# Side-chain swaps in a minibinder against a DUF1330 protein

The binder covers a largely helical surface of a DUF1330 domain-containing protein from Acidobacteriota, where a nonpolar patch is bordered by acidic residues and arginines.

Target sequence: MAWKHSRSPWPRPRARAPATGATCRSIALKTQFDPDDSQFATLRGLDPDAPVAALNLFQFNDRARYAPGDEEYGTEAAEVSGQEAFQRYAASAGQVLADLGGHVAFTTMVDQVMIGPSDPPWHVAAIMVFPSRRAFIEMTMNPEFRAASRHRKAGLANHYQVHLNGAPWVEG

Starting minibinder, 74 residues: SRRRSRRLRRYLDFQLREAERAVRAGDDENLNYIGFILSLMAESYKNSSPELRRLVREAVRRFRRILRRRRRRQ

Predicted structure:
């Protein structure tokens, strides 16, 4: 039996029920790509000088889903995987993060959810480190970051972002 | 520093151009998002240097003027 030699998410993440359920329910359910009002209100009450480690979980679409207003829509550039589209975003986001004094602590594939629901089938985990909460807020205002968001939205089926105390991550 | 001040001005000007665009397009969702971002900036910079505080306050005043000029369309 090959269970001891299984590779990280090669077996049947395609049966990723959310894609099927999301297609059937796309009218009723919408992936959250930006903080909601409550999340922004909480952020406003936190210390703007405190460092932040943003823990991310990403689930990619099988194929990129550019919107009709995106320049890629209806062109050969839109004919890529969700992960390839997301990588376009990640390149811009990484540069903006660096310009603001932050960095990516790691990016790695998710082998499995060991505790908790397996749906969504998360594909990648990453930690972005911001030297301050203010730097995170500034990133959301950056024109290049805002423009690159179309690639993130085209590439992702689901996204969780949790802000952690960044102090352990800022100094080496 | 002058680099930080220049960057902040560029970012704030971009947000205000996006707010003008949102008003013209009737994009209330994006207009609300920009309002939240500017509110976060005002709070996060309230103890910053006088120069940075002034930049943020000016952007907030400009945003409020954009909202006051907006009128419902029939």
């Amino acid at each position: 039996m090959a269970w001891k030699h299984s590779r990280s998410p090669w077996p049947r993440p395609r049966a990723r029920a959310p894609a099927t359920g999301a297609t059937c329910r796309s009218i009723a359910l919408k992936t959250q790509f930006d903080p909601d009002d409550s999340q922004f209100a909480t952020l406003r009450g936190l210390d703007p000088d405190a460092p932040v480690a943003a823990l991310n979980l990403f689930q990619f679409n099988d194929r990129a889903r550019y919107a009709p207003g995106d320049e890629e829509y209806g062109t050969e550039a839109a004919e890529v995987s969700g992960q390839e589209a997301f990588q376009r975003y990640a390149a811009s986001a990484g540069q903006v993060l660096a310009d603001l004094g932050g960095h990516v602590a790691f990016t790695t594939m998710v082998d499995q959810v060991m505790i908790g629901p397996s749906d969504p089938p998360w594909h990648v985990a990453a930690i972005m480190v911001f030297p301050s909460r203010r730097a995170f807020i500034e990133m959301t205002m950056n024109p290049e970051f805002r423009a690159a968001s179309r690639h993130r939205k085209a590439g992702l089926a689901n996204h969780y972002q949790v802000h952690l105390n960044g102090a352990p991550w800022v100094e080496g | 520093s002058r680099r930080r001040s220049r960057r902040l001005r560029r970012y704030l000007d971009f947000q205000l151009r996006e707010a003008e665009r949102a008003v013209r397009a009737g994009d209330d969702e994006n207009l609300n998002y920009i309002g939240f971002i500017l509110s976060l900036m005002a709070e996060s910079y309230k103890n910053s240097s006088p120069e940075l505080r002034r930049l943020v306050r000016e952007a907030v005043r400009r945003f409020r003027r954009i909202l006051r000029r907006r009128r419902r369309r029939q």

The patch includes target F40, L43, I137 and M141. Binder helix 1 runs along target E138 to R146, while helix 2 crosses the patch and reaches R44 and R134. All structures and binding effects here come from computer prediction, and none is measured. Each candidate carries one or more swaps in the binder and is ranked against the template, the best design up to that point.

## Side chains facing target R146, E138, R44 and F40

The first candidate carries E18Q, in helix 1, where the glutamate only grazes target R146. It ranks far lower than the template, and the model cannot place it reliably. Removing a negative charge near the arginine may matter, but so faint a contact does not explain the size of the drop.

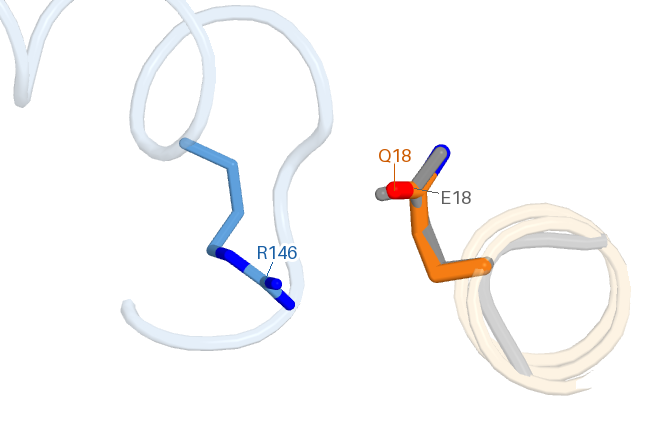
E18Q laid onto the template's pose beside target R146, with the old side chain gray, the new one orange and target residues blue. Each close-up shows one of several predicted models, with close polar atoms joined by dashes; the description keeps to bonds found in a majority of the models.

R7L replaces a helix 1 arginine that rests against target L100 and forms a salt bridge with E138. This candidate ranks lower, and its position on the target is uncertain. Leucine could offer a nonpolar surface to L100 but cannot pair with E138, so the charge is probably the more useful feature.

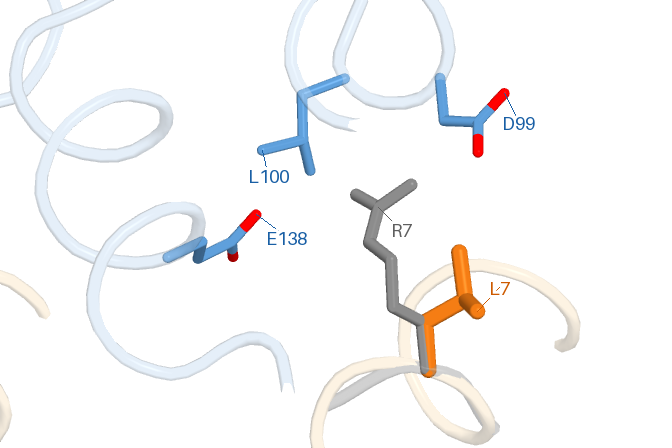
R7L with target D99, L100 and E138.

In helix 2, E43N alters a glutamate that lies against target R44. The ranking falls steeply, with no dependable binding arrangement. Asparagine is shorter and neutral, and may lack both the reach and the electrostatic attraction that suit this arginine.

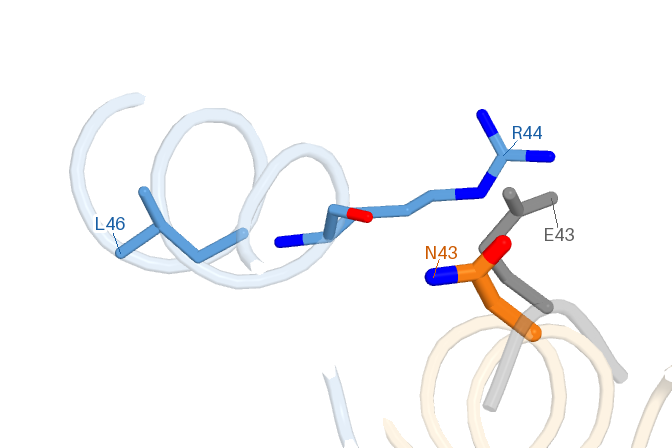
E43N laid onto the template's pose, with target R44 and L46.

R7L/F36L combines the earlier swap at the E138 salt bridge with one in helix 2, where F36 contacts target D37 and F40. The pair ranks far lower and has no well-defined placement. Because R7L alone costs less, F36L probably adds to the loss, perhaps by giving up the aromatic ring without offering D37 a polar partner.

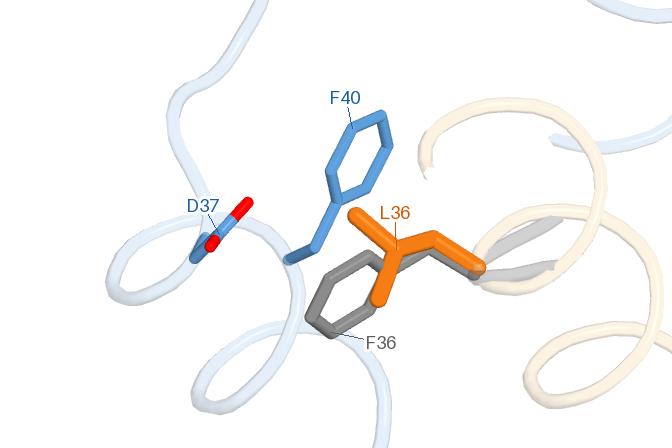
F36L laid onto the template's pose, with target D37 and F40.

## The first turns of helix 1

R4D reverses the charge of a residue that forms a salt bridge with target E138 but also sits near the like-charged R134. The candidate ranks level with the template and is not adopted. D4 makes no persistent target contact, so losing an attraction and a repulsion together may roughly cancel out.

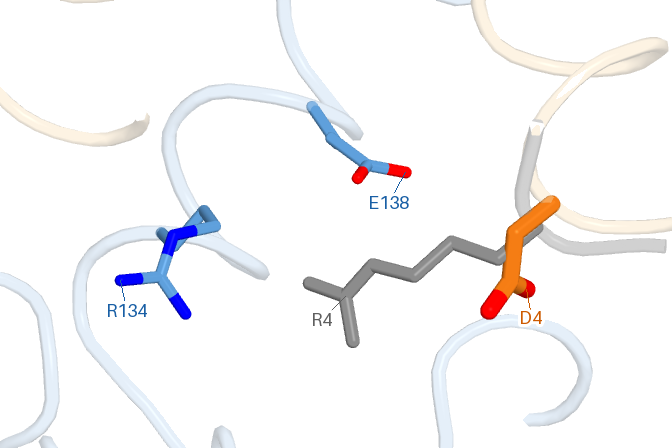
R4D with target R134 and E138.

Binder R10 lies against target P143 and pairs with E144, and the next candidate shortens it with R10N. A lower rank follows, along with an uncertain placement. Asparagine likely provides neither the long chain that covers the proline nor the charge that complements the glutamate.

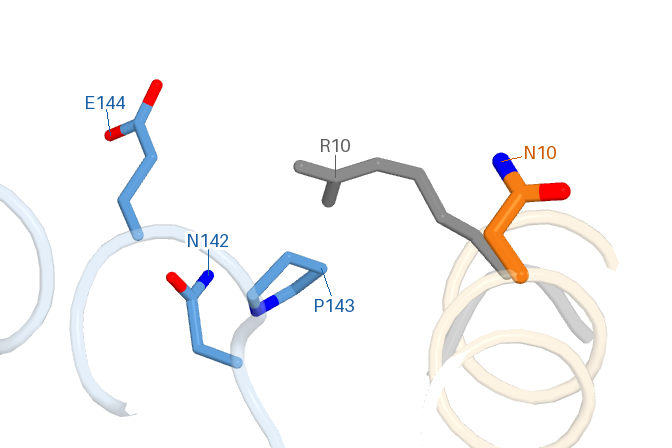
R10N with target N142, P143 and E144.

R10W/F14V changes that same arginine together with F14, which touches target P143 and R146. This candidate ranks far lower, and no reliable complex emerges. Tryptophan cannot form the E144 salt bridge, and valine offers much less surface than phenylalanine. Either could contribute, as neither swap is tested alone.

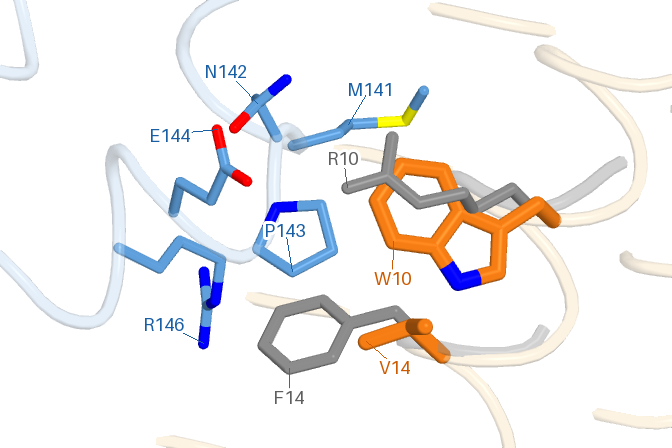
R10W/F14V with target M141, N142, P143, E144 and R146.

## Around target M141

M41L, in helix 2, exchanges a methionine that contacts target I137 and M141. The ranking is essentially unchanged, and the template stays. L41 keeps the M141 contact but loses I137, which suggests that some variation in nonpolar shape is tolerated here.

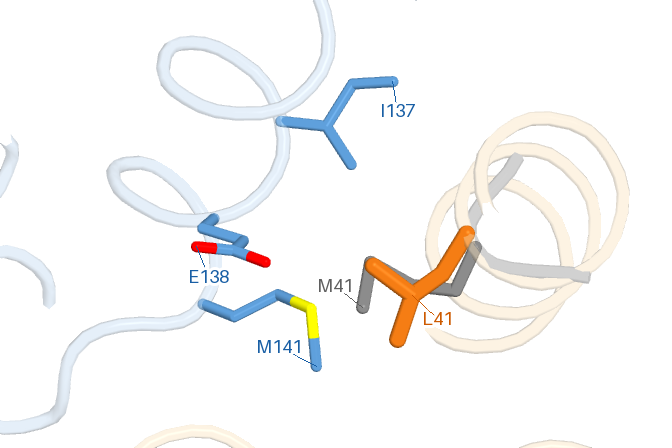
M41L with target I137, E138 and M141.

From helix 1, L12 also touches target M141, and L12W greatly enlarges this side chain. The candidate ranks about the same as the template and is set aside. W12 still meets only M141, so the extra bulk apparently finds no further surface to use.

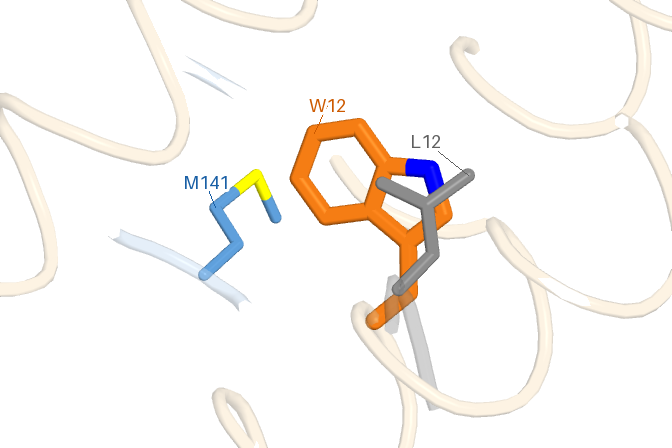
L12W with target M141.

## The end of helix 2 near target R134

Y45R replaces a tyrosine that leans on target R134 and hydrogen-bonds to E138. It ranks far lower, leaving the binder's placement unresolved. Although arginine could in principle pair with E138, it removes the ring and brings a positive charge close to R134, both plausible costs.

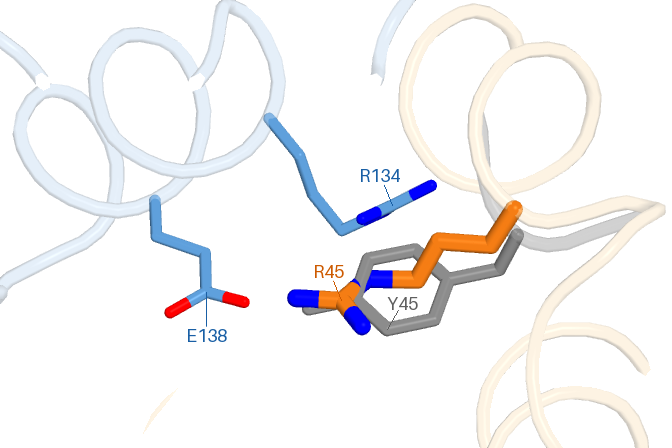
Y45R laid onto the template's pose, with target R134 and E138.

The neighbouring S44 touches target P48 and makes a backbone hydrogen bond to R134; S44A removes its hydroxyl. This candidate ranks higher and becomes the template. A44 retains the backbone bond and loses the P48 contact, so no new contact accounts for the gain. Alanine's stronger preference for helices may help hold this segment in shape.

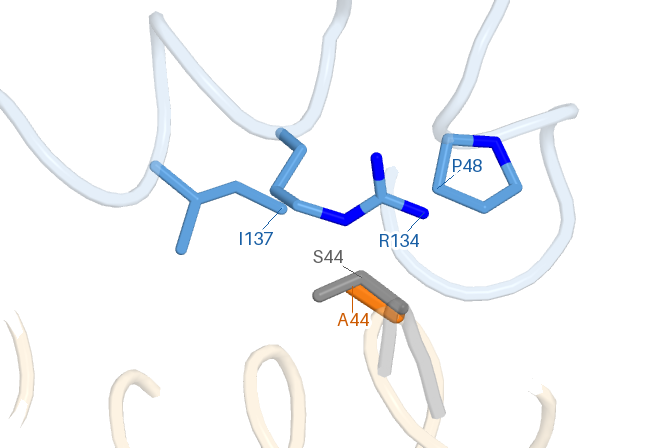
S44A with target P48, R134 and I137.

## The surface from target D37 to R146

Q15D alters a helix 1 glutamine that rests on target M141 and hydrogen-bonds to both its backbone and R146. Against the new template, it ranks lower. D15 forms a salt bridge with R146 but no longer engages M141. The shorter aspartate has no side-chain hydrogen-bond donor, and the charge pair seems insufficient to replace what glutamine provides.

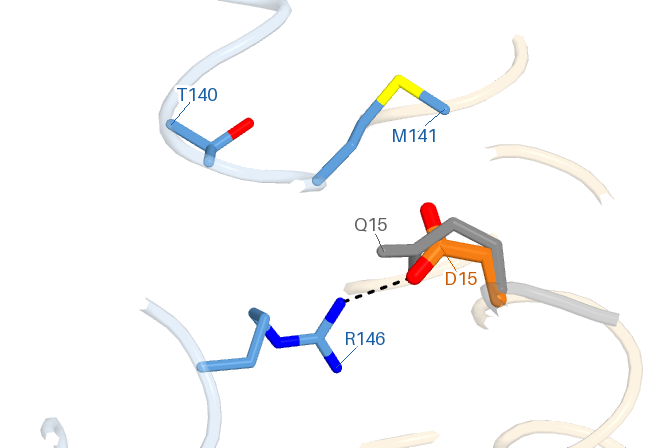
Q15D with target T140, M141 and R146.

F36N returns to the helix 2 phenylalanine that contacts target D37 and F40. The candidate ranks far higher, and the swap is carried forward with S44A. N36 hydrogen-bonds to D37 while still touching F40; elsewhere, binder R4 is no longer close to target R134. A small amide probably suits this boundary between charged and nonpolar surface, since it offers D37 a partner that neither phenylalanine nor leucine can.

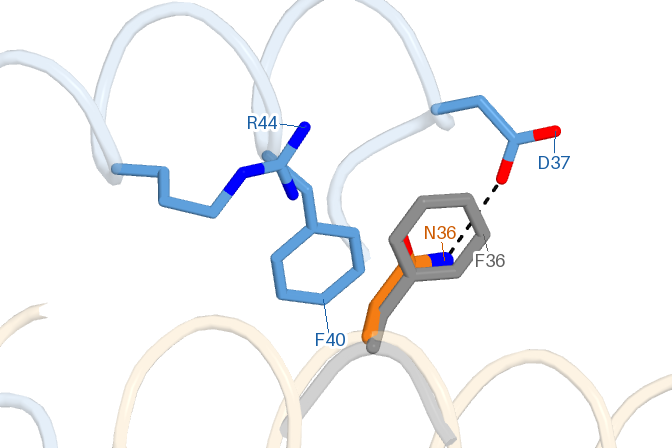
F36N with target D37, F40 and R44.

F14Y adds a hydroxyl to the helix 1 ring lying against target P143 and R146. The ranking hardly moves, so F14 is retained. Y14 makes the same contacts and gains no hydrogen bond to the target, consistent with the ring doing the work.

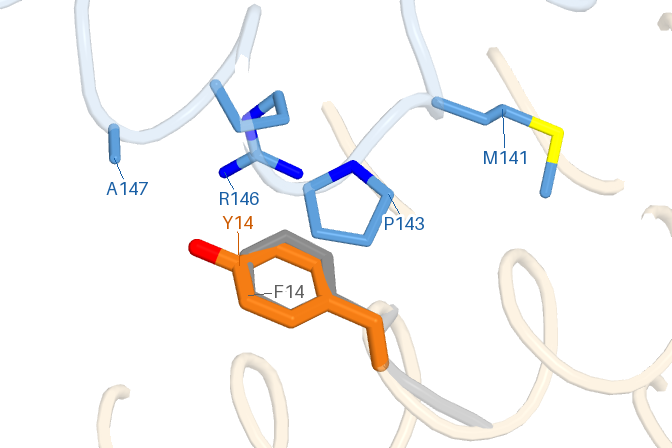
F14Y with target M141, P143, R146 and A147, the old binder laid onto the new pose.

Y11Q/Y45Q replaces a tyrosine in each helix. Y11 spans target E138, M141, N142 and P143 and hydrogen-bonds to N142, while Y45 contacts R134 and hydrogen-bonds to E138. The double swap ranks far lower. Q11 keeps only M141, Q45 just brushes R134, and binder R10 loses its contacts with P143 and E144. Glutamine apparently cannot reproduce the broad coverage of these rings, though the loss cannot be divided between the swaps.

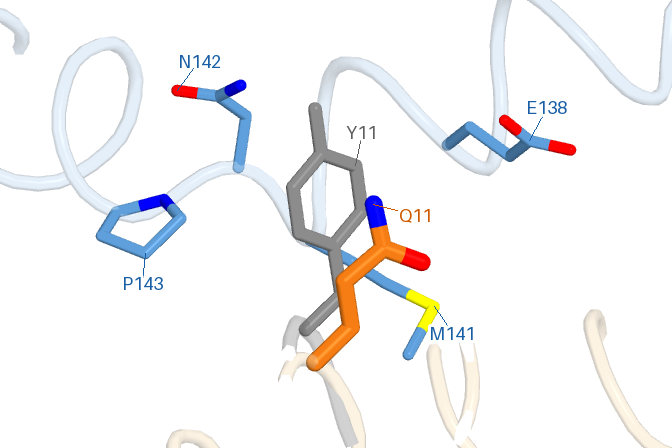
Y11Q with target E138, M141, N142 and P143.

I37L/L38F changes adjacent residues of helix 2. In this template I37 contacts target T140 and M141, and L38 has no lasting target contact. The candidate ranks higher and becomes the template. L37 reaches F40 as well as T140 and M141, while F38 remains off the target. Binder Y45 now also lies against E138, and L12 loses M141. Leucine may fit the patch better and phenylalanine may adjust the binder's internal packing, but neither swap can be credited separately.

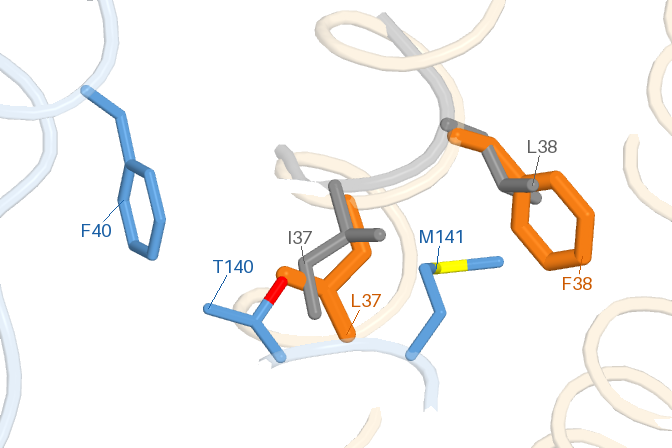
I37L/L38F with target F40, T140 and M141.

## The resulting interface

The best design overall carries F36N/I37L/L38F/S44A. It ranks far higher than the starting design, and its interface is predicted with confidence.

Final sequence: SRRRSRRLRRYLDFQLREAERAVRAGDDENLNYIGNLFSLMAEAYKNSSPELRRLVREAVRRFRRILRRRRRRQ

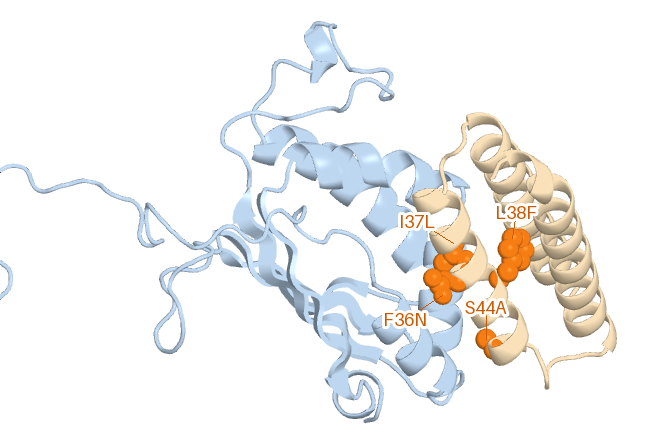
The final complex, with the target pale blue, the binder pale orange and side chains that differ from the start shown as orange spheres.

The predictions favor nonpolar side chains at binder positions 37, 40 and 41, covering target F40, L43, I137 and M141, with leucine or methionine acceptable at 41. Aromatic rings at 11, 14 and 45 extend this coverage, although the evidence for 11 comes only from a paired swap. Alanine is preferred over serine at 44.

Around the patch, the predictions favor matched polar partners. Binder N36 bonds to target D37, and Q15 links the M141 backbone with R146. In the final model, binder N32 and N30, both untested, also hydrogen-bond to D37 and R146 respectively. Arginines at 7 and 10 complement target E138 and E144, and glutamates are preferred at 43, beside R44, and at 18, for less clear reasons. Positions 4 and 12 tolerate the swaps tried.

The changes to avoid for predicted binding are neutralizing positions 7, 10, 18 or 43, replacing the interface rings at 11, 14 and 45 with smaller side chains, putting arginine at 45 beside target R134, and trading Q15's hydrogen bonds for an aspartate salt bridge.